Mutating a minibinder against ThiS

The target is the bacterial thiamine biosynthesis protein ThiS.

Target sequence: MKIFLNGDAQEIDRTDLSVSDIMLSEGVKSPETVTVQLNEEYLPSEHFISKKLKDGDSIDFVYFMGGGR

Starting binder sequence: PNYKNLKLEVDKEKEQAELEYTDEDGKYRAMLLSKKTRKIYIYDLDSPDPVKPLLTIRPPGLENFDLNKPRKEIQQEMVKLLDKAQKELDQQ

This is the structural model for those sequences.
């Protein structure tokens, strides 16, 4: 499976891969601190475990801090 | 355009910078620049769901943006990019 992680192509030998699985493999320790954009659409954190990745998916990990002044 | 109340946050470890501002219409916004994703995200901080960006753009060469400059210079460069993003927002 080929995905784009933060704009970089990644070849992954696994199937049945969720957003939370990618976060773990990338060393994201505090998933609640990350804003996820999946194919340029916001993915709420409650969907990280259930949302499965497909070939060609683009996923961005962004650390949005606005409003928390 | 005339932006007010500029507040810059730079995170070199995460390779991003965030500029909070008030636009000419008085709307409270944030522009987040990420070198990792090579994207700029515009957020409406007055929205009931501010984590959803109003606009995402992909300026060329963003991976080369220099976060090691003095903060004043970083802010000036981000305002130039904000002018470009604001033009796209105005077309919506």
């Amino acid at each position: 499976m080929k995905i784009f992680l933060n704009g970089d192509a990644q070849e992954i030998d696994r199937t049945d891969l969720s957003v939370s699985d990618i976060m773990l493999s990338e060393g994201v320790k505090s998933p609640e601190t990350v804003t996820v954009q999946l194919n340029e659409e916001y993915l709420p954190s409650e969907h990280f475990i259930s949302k499965k990745l497909k070939d060609g998916d683009s996923i961005d990990f962004v650390y949005f801090m606005g409003g928390g002044r | 355009p005339n932006y007010k109340n500029l507040k810059l946050e730079v995170d070199k470890e995460k390779e991003q910078a965030e500029l909070e501002y008030t636009d000419e219409d008085g709307k409270y916004r944030a522009m987040l620049l990420s070198k990792k994703t090579r994207k700029i995200y515009i957020y409406d901080l007055d929205s009931p769901d501010p984590v959803k960006p109003l606009l995402t753009i992909r300026p060329p060469g963003l991976e080369n943006f220099d976060l090691n400059k003095p903060r004043k210079e970083i802010q000036q460069e981000m305002v130039k990019l904000l002018d470009k993003a604001q033009k796209e927002l105005d077309q919506q």

All structures and binding outcomes here are computed predictions, and none has been measured in an experiment.

1. What does P70S do to the starting binder, our first incumbent? Predicted binding is essentially unchanged. Binder Pro70 lies in a loop with no lasting contact to the target, and serine makes none either, so the interface probably has little stake in this position. The starting design remains the incumbent.

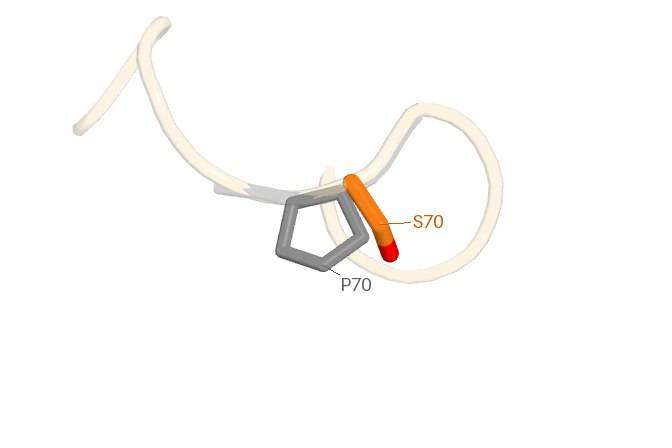
Close-up of P70S, with the old side chain gray and the new one orange; target residues, blue in these close-ups, are too distant to appear. Here and below, any dashes link polar atoms that lie close in one sampled model; the text counts only contacts that most of the models share.

2. How does the binder respond to R58L, in another loop? The mutation is predicted to be tolerated. Binder Arg58 forms a salt bridge with the target's Glu40, whereas uncharged leucine only grazes that residue. The bridge seems to contribute little, as is common for ion pairs exposed to water. The incumbent stays.

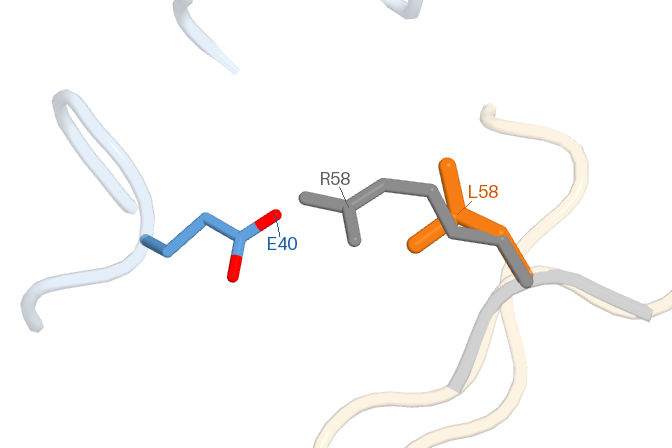
R58L beside target Glu40.

3. What happens with T37H+R58H? Predicted binding stays about level. Binder Thr37, in a loop, rests against target Asn6 and Asp60; histidine keeps these contacts, adds a hydrogen bond to Asn6 and reaches Val62. Binder His58 replaces the salt bridge to target Glu40 with a hydrogen bond. Elsewhere, binder Leu32 leaves target Val62 and Phe64, so gains and losses may cancel. Neither mutation is kept.

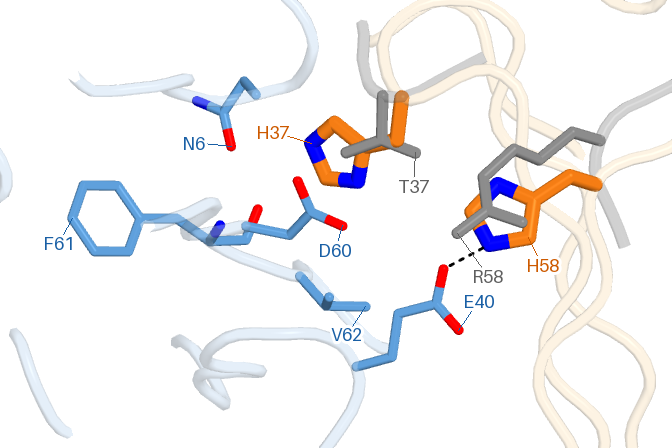
T37H+R58H with target Asn6, Glu40, Asp60, Phe61 and Val62.

4. How does K14H fare? It is predicted to strengthen binding. Both lysine and histidine at this binder loop position lie against target Tyr63, so the contact partner alone does not explain the gain. A compact, mostly neutral ring may suit the tyrosine's aromatic face better than a flexible, charged chain. This mutant becomes the incumbent.

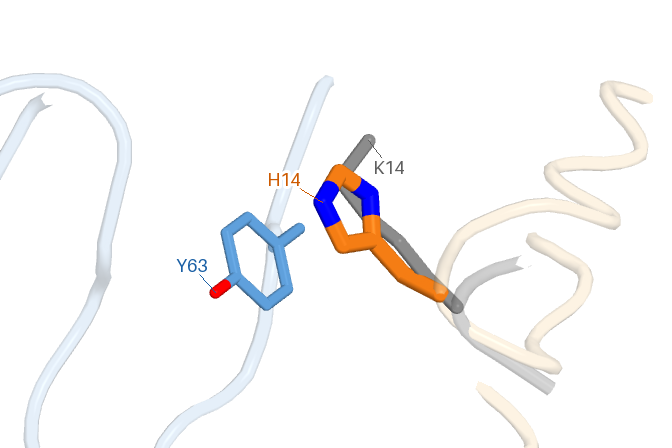
K14H next to target Tyr63.

5. What is the effect of Q16E+D49N? The pair is predicted to be advantageous. On the binder's second strand, Glu16 lies against target Tyr63 and hydrogen-bonds to its backbone, as glutamine did. Binder loop residue 49 only skims target Tyr42 in either form. The new contacts arise elsewhere, including a backbone hydrogen bond from binder Val51 to target Gln37 and contact between binder Asp11 and target Met65. A small shift in seating may be responsible, but neither mutation can be credited alone. Both are carried forward.

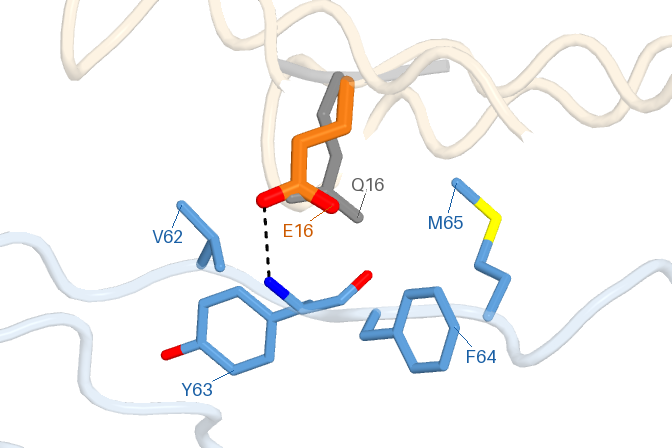
Q16E alongside target Val62, Tyr63, Phe64 and Met65.

6. What follows from K39H, on the binder's fourth strand? Predicted binding is weaker. Binder Lys39 lies against target Asp60 and forms a salt bridge with it, while histidine instead hydrogen-bonds to target Glu40. Binder Val51 also loses its backbone bond to target Gln37. Histidine, shorter and usually uncharged, is probably a poor substitute for lysine near these acidic residues. The incumbent keeps Lys39.

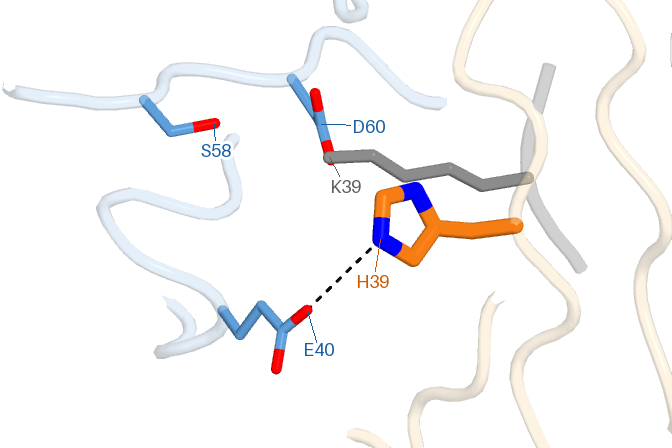
K39H with target Glu40, Ser58 and Asp60.

7. How does the mutant T37N+R38Y compare with the incumbent? It is predicted to diminish binding. Binder Asn37 stays against target Asn6 but trades contact with Asp60 for a hydrogen bond to the Phe61 backbone. Binder Arg38, on the fourth strand, has a salt bridge to target Asp8 and a hydrogen bond to the Gly7 backbone; tyrosine makes neither. The bond from binder Val51 to target Gln37 disappears too. These polar losses may account for the decline, though the two mutations cannot be separated. Both are dropped.

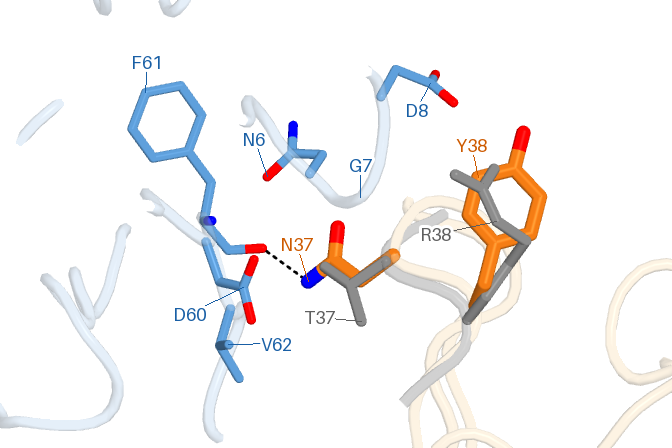
T37N+R38Y near target Asn6, Gly7, Asp8, Asp60 and Phe61.

8. What does E9R+Y43F+V51I+K52E do? The combination is predicted to boost binding. On the binder's first strand, Arg9 settles against target Met65, which glutamate hardly reached. Binder Phe43, on the fourth strand, retains tyrosine's contact with target Phe64. In the following binder loop, Ile51 also stays against Phe64 but moves its backbone hydrogen bond from target Gln37 to Thr35, while Glu52 and Asn49 engage target Tyr42. A closer fit around these nonpolar side chains may be the cause, with no single mutation isolated. Binder Arg38 loses its bonds to target Gly7 and Asp8, so they appear dispensable in this pose. All four mutations enter the incumbent.

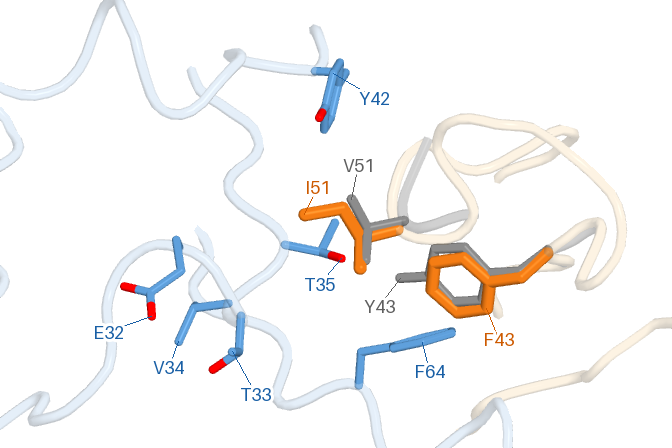
V51I and Y43F with target Thr33, Val34, Thr35, Tyr42 and Phe64, the old binder overlaid on the new pose.

9. What about D11M, on the binder's first strand? It is expected to hurt binding. Aspartate and methionine both touch target Met65, and the mutant even adds contacts, from binder Glu18 and Ala30 to target Phe64 and from binder Glu20 to target Gly67. The contacts therefore do not explain the result, and a nonpolar neighbor is no guarantee that a nonpolar side chain will suit. Asp11 is retained.

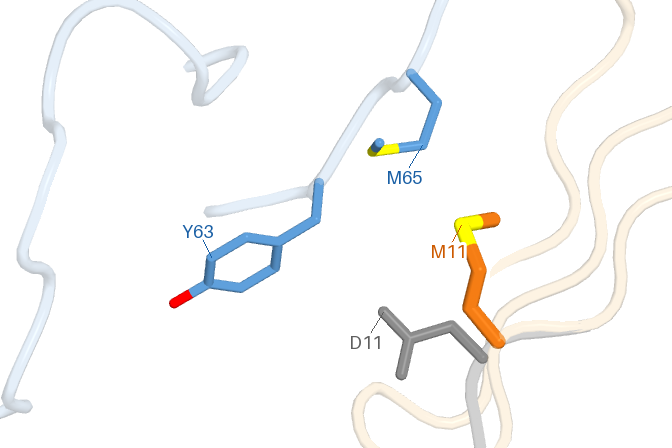
D11M beside target Tyr63 and Met65.

10. How does E18Q, on the binder's second strand, affect the complex? Predicted binding is stronger. Like glutamate, binder Gln18 lies along target Met65 and hydrogen-bonds to the backbone of Met65 and Gly66. A neutral amide can both donate and accept hydrogen bonds and is easier to shield from water than a carboxylate, which may suit this uncharged stretch. Binder Glu20 also gains a bond to the target's Gly68 backbone, and binder Ile51 reaches target Thr33 and Val34. This mutant takes over as the incumbent.

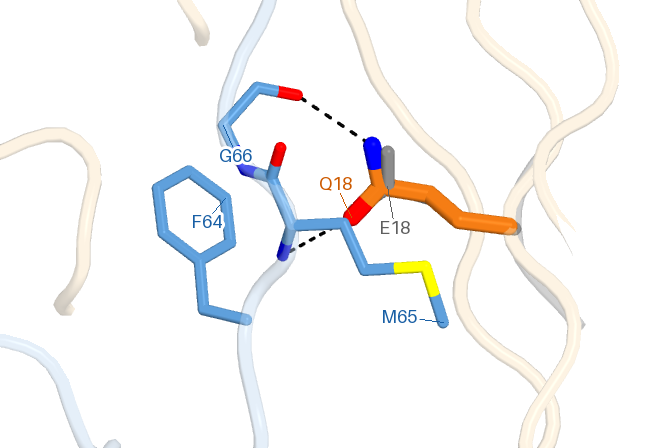
E18Q against target Phe64, Met65 and Gly66.

11. What comes of E16W+L32M+K36H+L45V? The set is predicted to be severely damaging. Binder Trp16 touches target Met65 but gives up glutamate's contact and backbone hydrogen bond with Tyr63. In a binder loop, the shorter Val45 scarcely reaches target Phe64, which leucine touched. Binder Met32 preserves the third strand's contact with target Val62, and loop residue 36 stays peripheral. Binder Arg9 and Asp11 also lose target Met65, and binder His14 loses Tyr63. The bulky tryptophan may pry this edge away, but the blame cannot be assigned to one mutation. None is adopted.

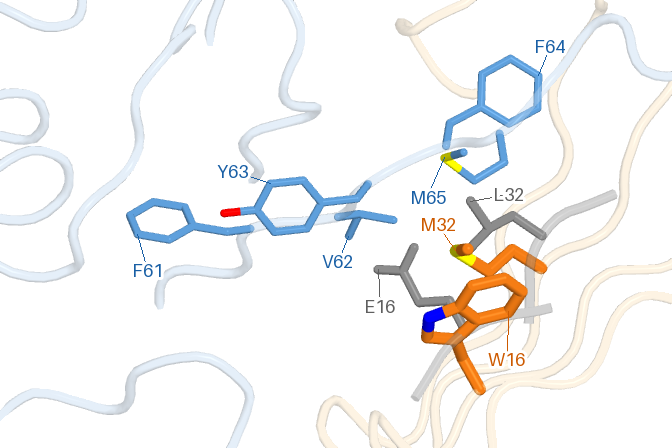
E16W and L32M with target Val62, Tyr63, Phe64 and Met65.

12. Where does K7R+K72E leave the binder? Predicted binding hardly moves. On the binder's first strand, residue 7 merely brushes target Gly68 as lysine or arginine. Binder residue 72, in the first helix, has no persistent target contact with either charge. Both seem too peripheral to matter, and the incumbent is unchanged.

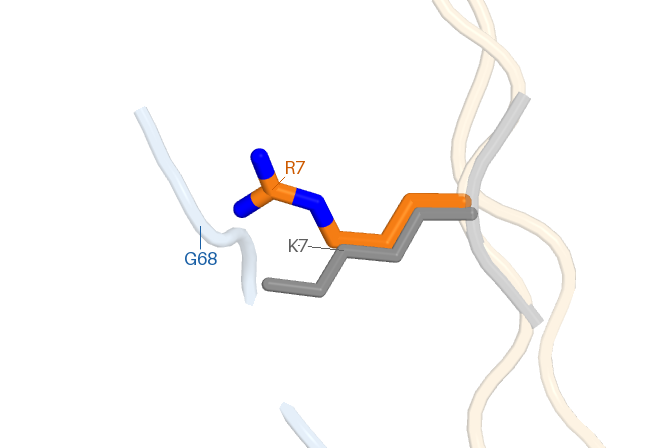
K7R near target Gly68.

13. And K7R+R71D? This pair is predicted to be tolerated. Binder Arg7 again only skims target Gly68, and binder residue 71 on the helix stays clear of the target as arginine or aspartate. The charge reversal is presumably too remote to register. Neither mutation is carried forward.

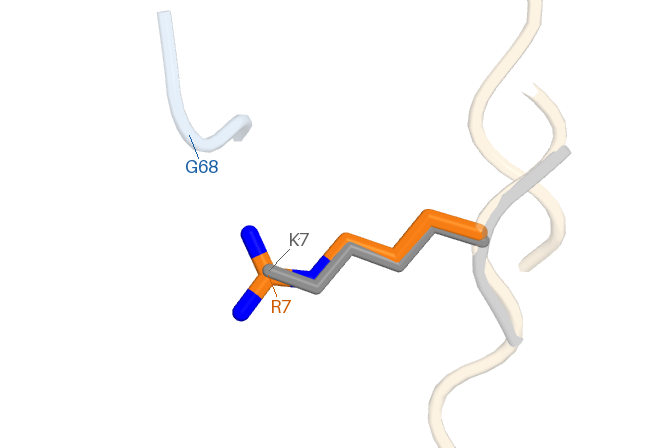
K7R from the K7R+R71D mutant, with target Gly68.

14. How does R9E+H14A+Q18Y+P53L fare? Predicted binding is far weaker, and the mutant has no reliable pose from which to read new contacts. In the incumbent, binder Arg9 touches target Met65, His14 meets Tyr63, Gln18 bonds to the backbone of Met65 and Gly66, and the loop residue Pro53 rests against Thr35 and Tyr42. Disturbing all these sites at once plausibly removes too much support, though each mutation's share is unknown. The incumbent stands.

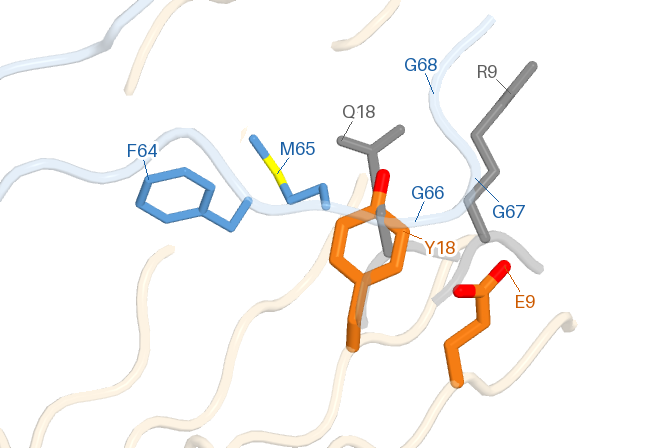
Q18Y and R9E with target Phe64 through Gly68.

15. What does K7R do alone? It is predicted to leave binding much the same. Binder residue 7 keeps its positive charge and its marginal approach to target Gly68, consistent with both double mutants that contained it. Lys7 stays.

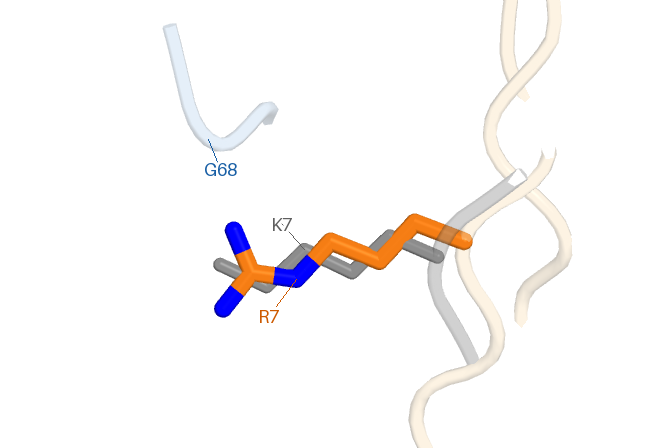
The single mutation K7R beside target Gly68.

16. What is the effect of E16M? It is predicted to weaken binding. Binder Met16 lies against target Val62 and Tyr63 but cannot reproduce glutamate's hydrogen bond to the Tyr63 backbone. Binder Ile51 also loses side-chain contact with target Val34, Thr35 and Tyr42. Glutamine and glutamate both make the Tyr63 bond, whereas methionine and tryptophan do not, which suggests that it helps seat the binder. Glu16 is kept.

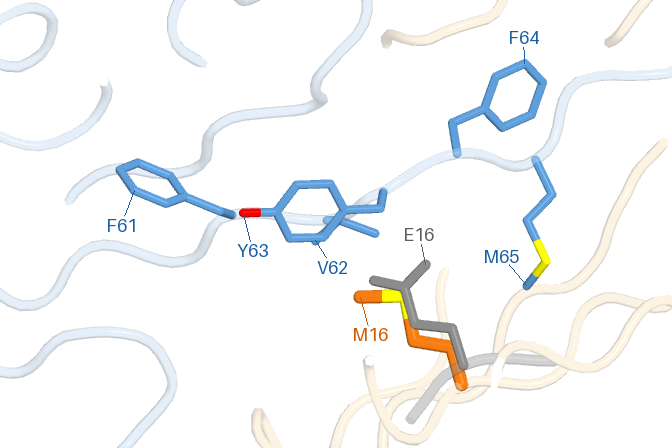
E16M alongside target Val62, Tyr63, Phe64 and Met65.

The best design overall is mutant 10, which carries E9R+K14H+Q16E+E18Q+Y43F+D49N+V51I+K52E. Its predicted binding is far stronger than that of the starting design, and its interface is modelled with confidence.

Final binder sequence: PNYKNLKLRVDKEHEEAQLEYTDEDGKYRAMLLSKKTRKIYIFDLDSPNPIEPLLTIRPPGLENFDLNKPRKEIQQEMVKLLDKAQKELDQQ

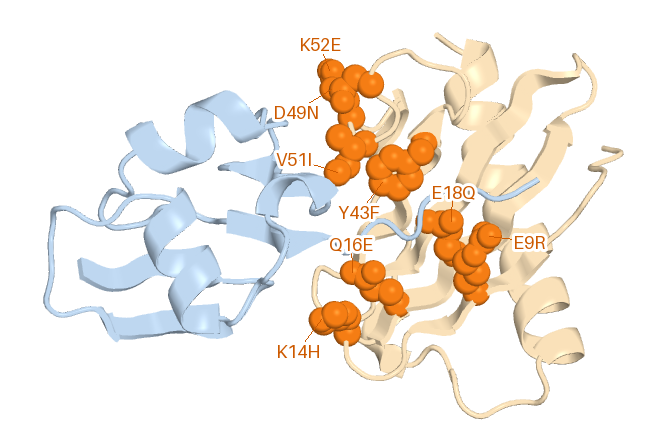
The whole final complex, with the target pale blue, the binder pale orange and the side chains that differ from the start as orange spheres.

The predictions favor a binder that follows the target's C-terminal stretch with polar side chains able to bond to its backbone: glutamate or glutamine at binder position 16 for Tyr63, and glutamine over glutamate at 18 for Met65 and Gly66. Binder His14 is preferred to lysine beside target Tyr63, while binder Arg9 and Asp11 flank target Met65.

The favored design also covers target Val62 and Phe64 with nonpolar or aromatic side chains at binder positions 32, 41, 43, 45 and 51, and fits its Asn49 to Pro53 loop against target Thr35 and Tyr42, although these positions were never varied singly. Lysine is preferred to histidine at binder position 39, opposite target Asp60. Binder positions 7, 58, 70, 71 and 72 appear permissive for the mutations tried. The predictions argue against methionine at 11 or 16, and against replacing several of the binder's contacts with target Tyr63 through Gly66 at once, particularly with bulky aromatic residues at 16 or 18.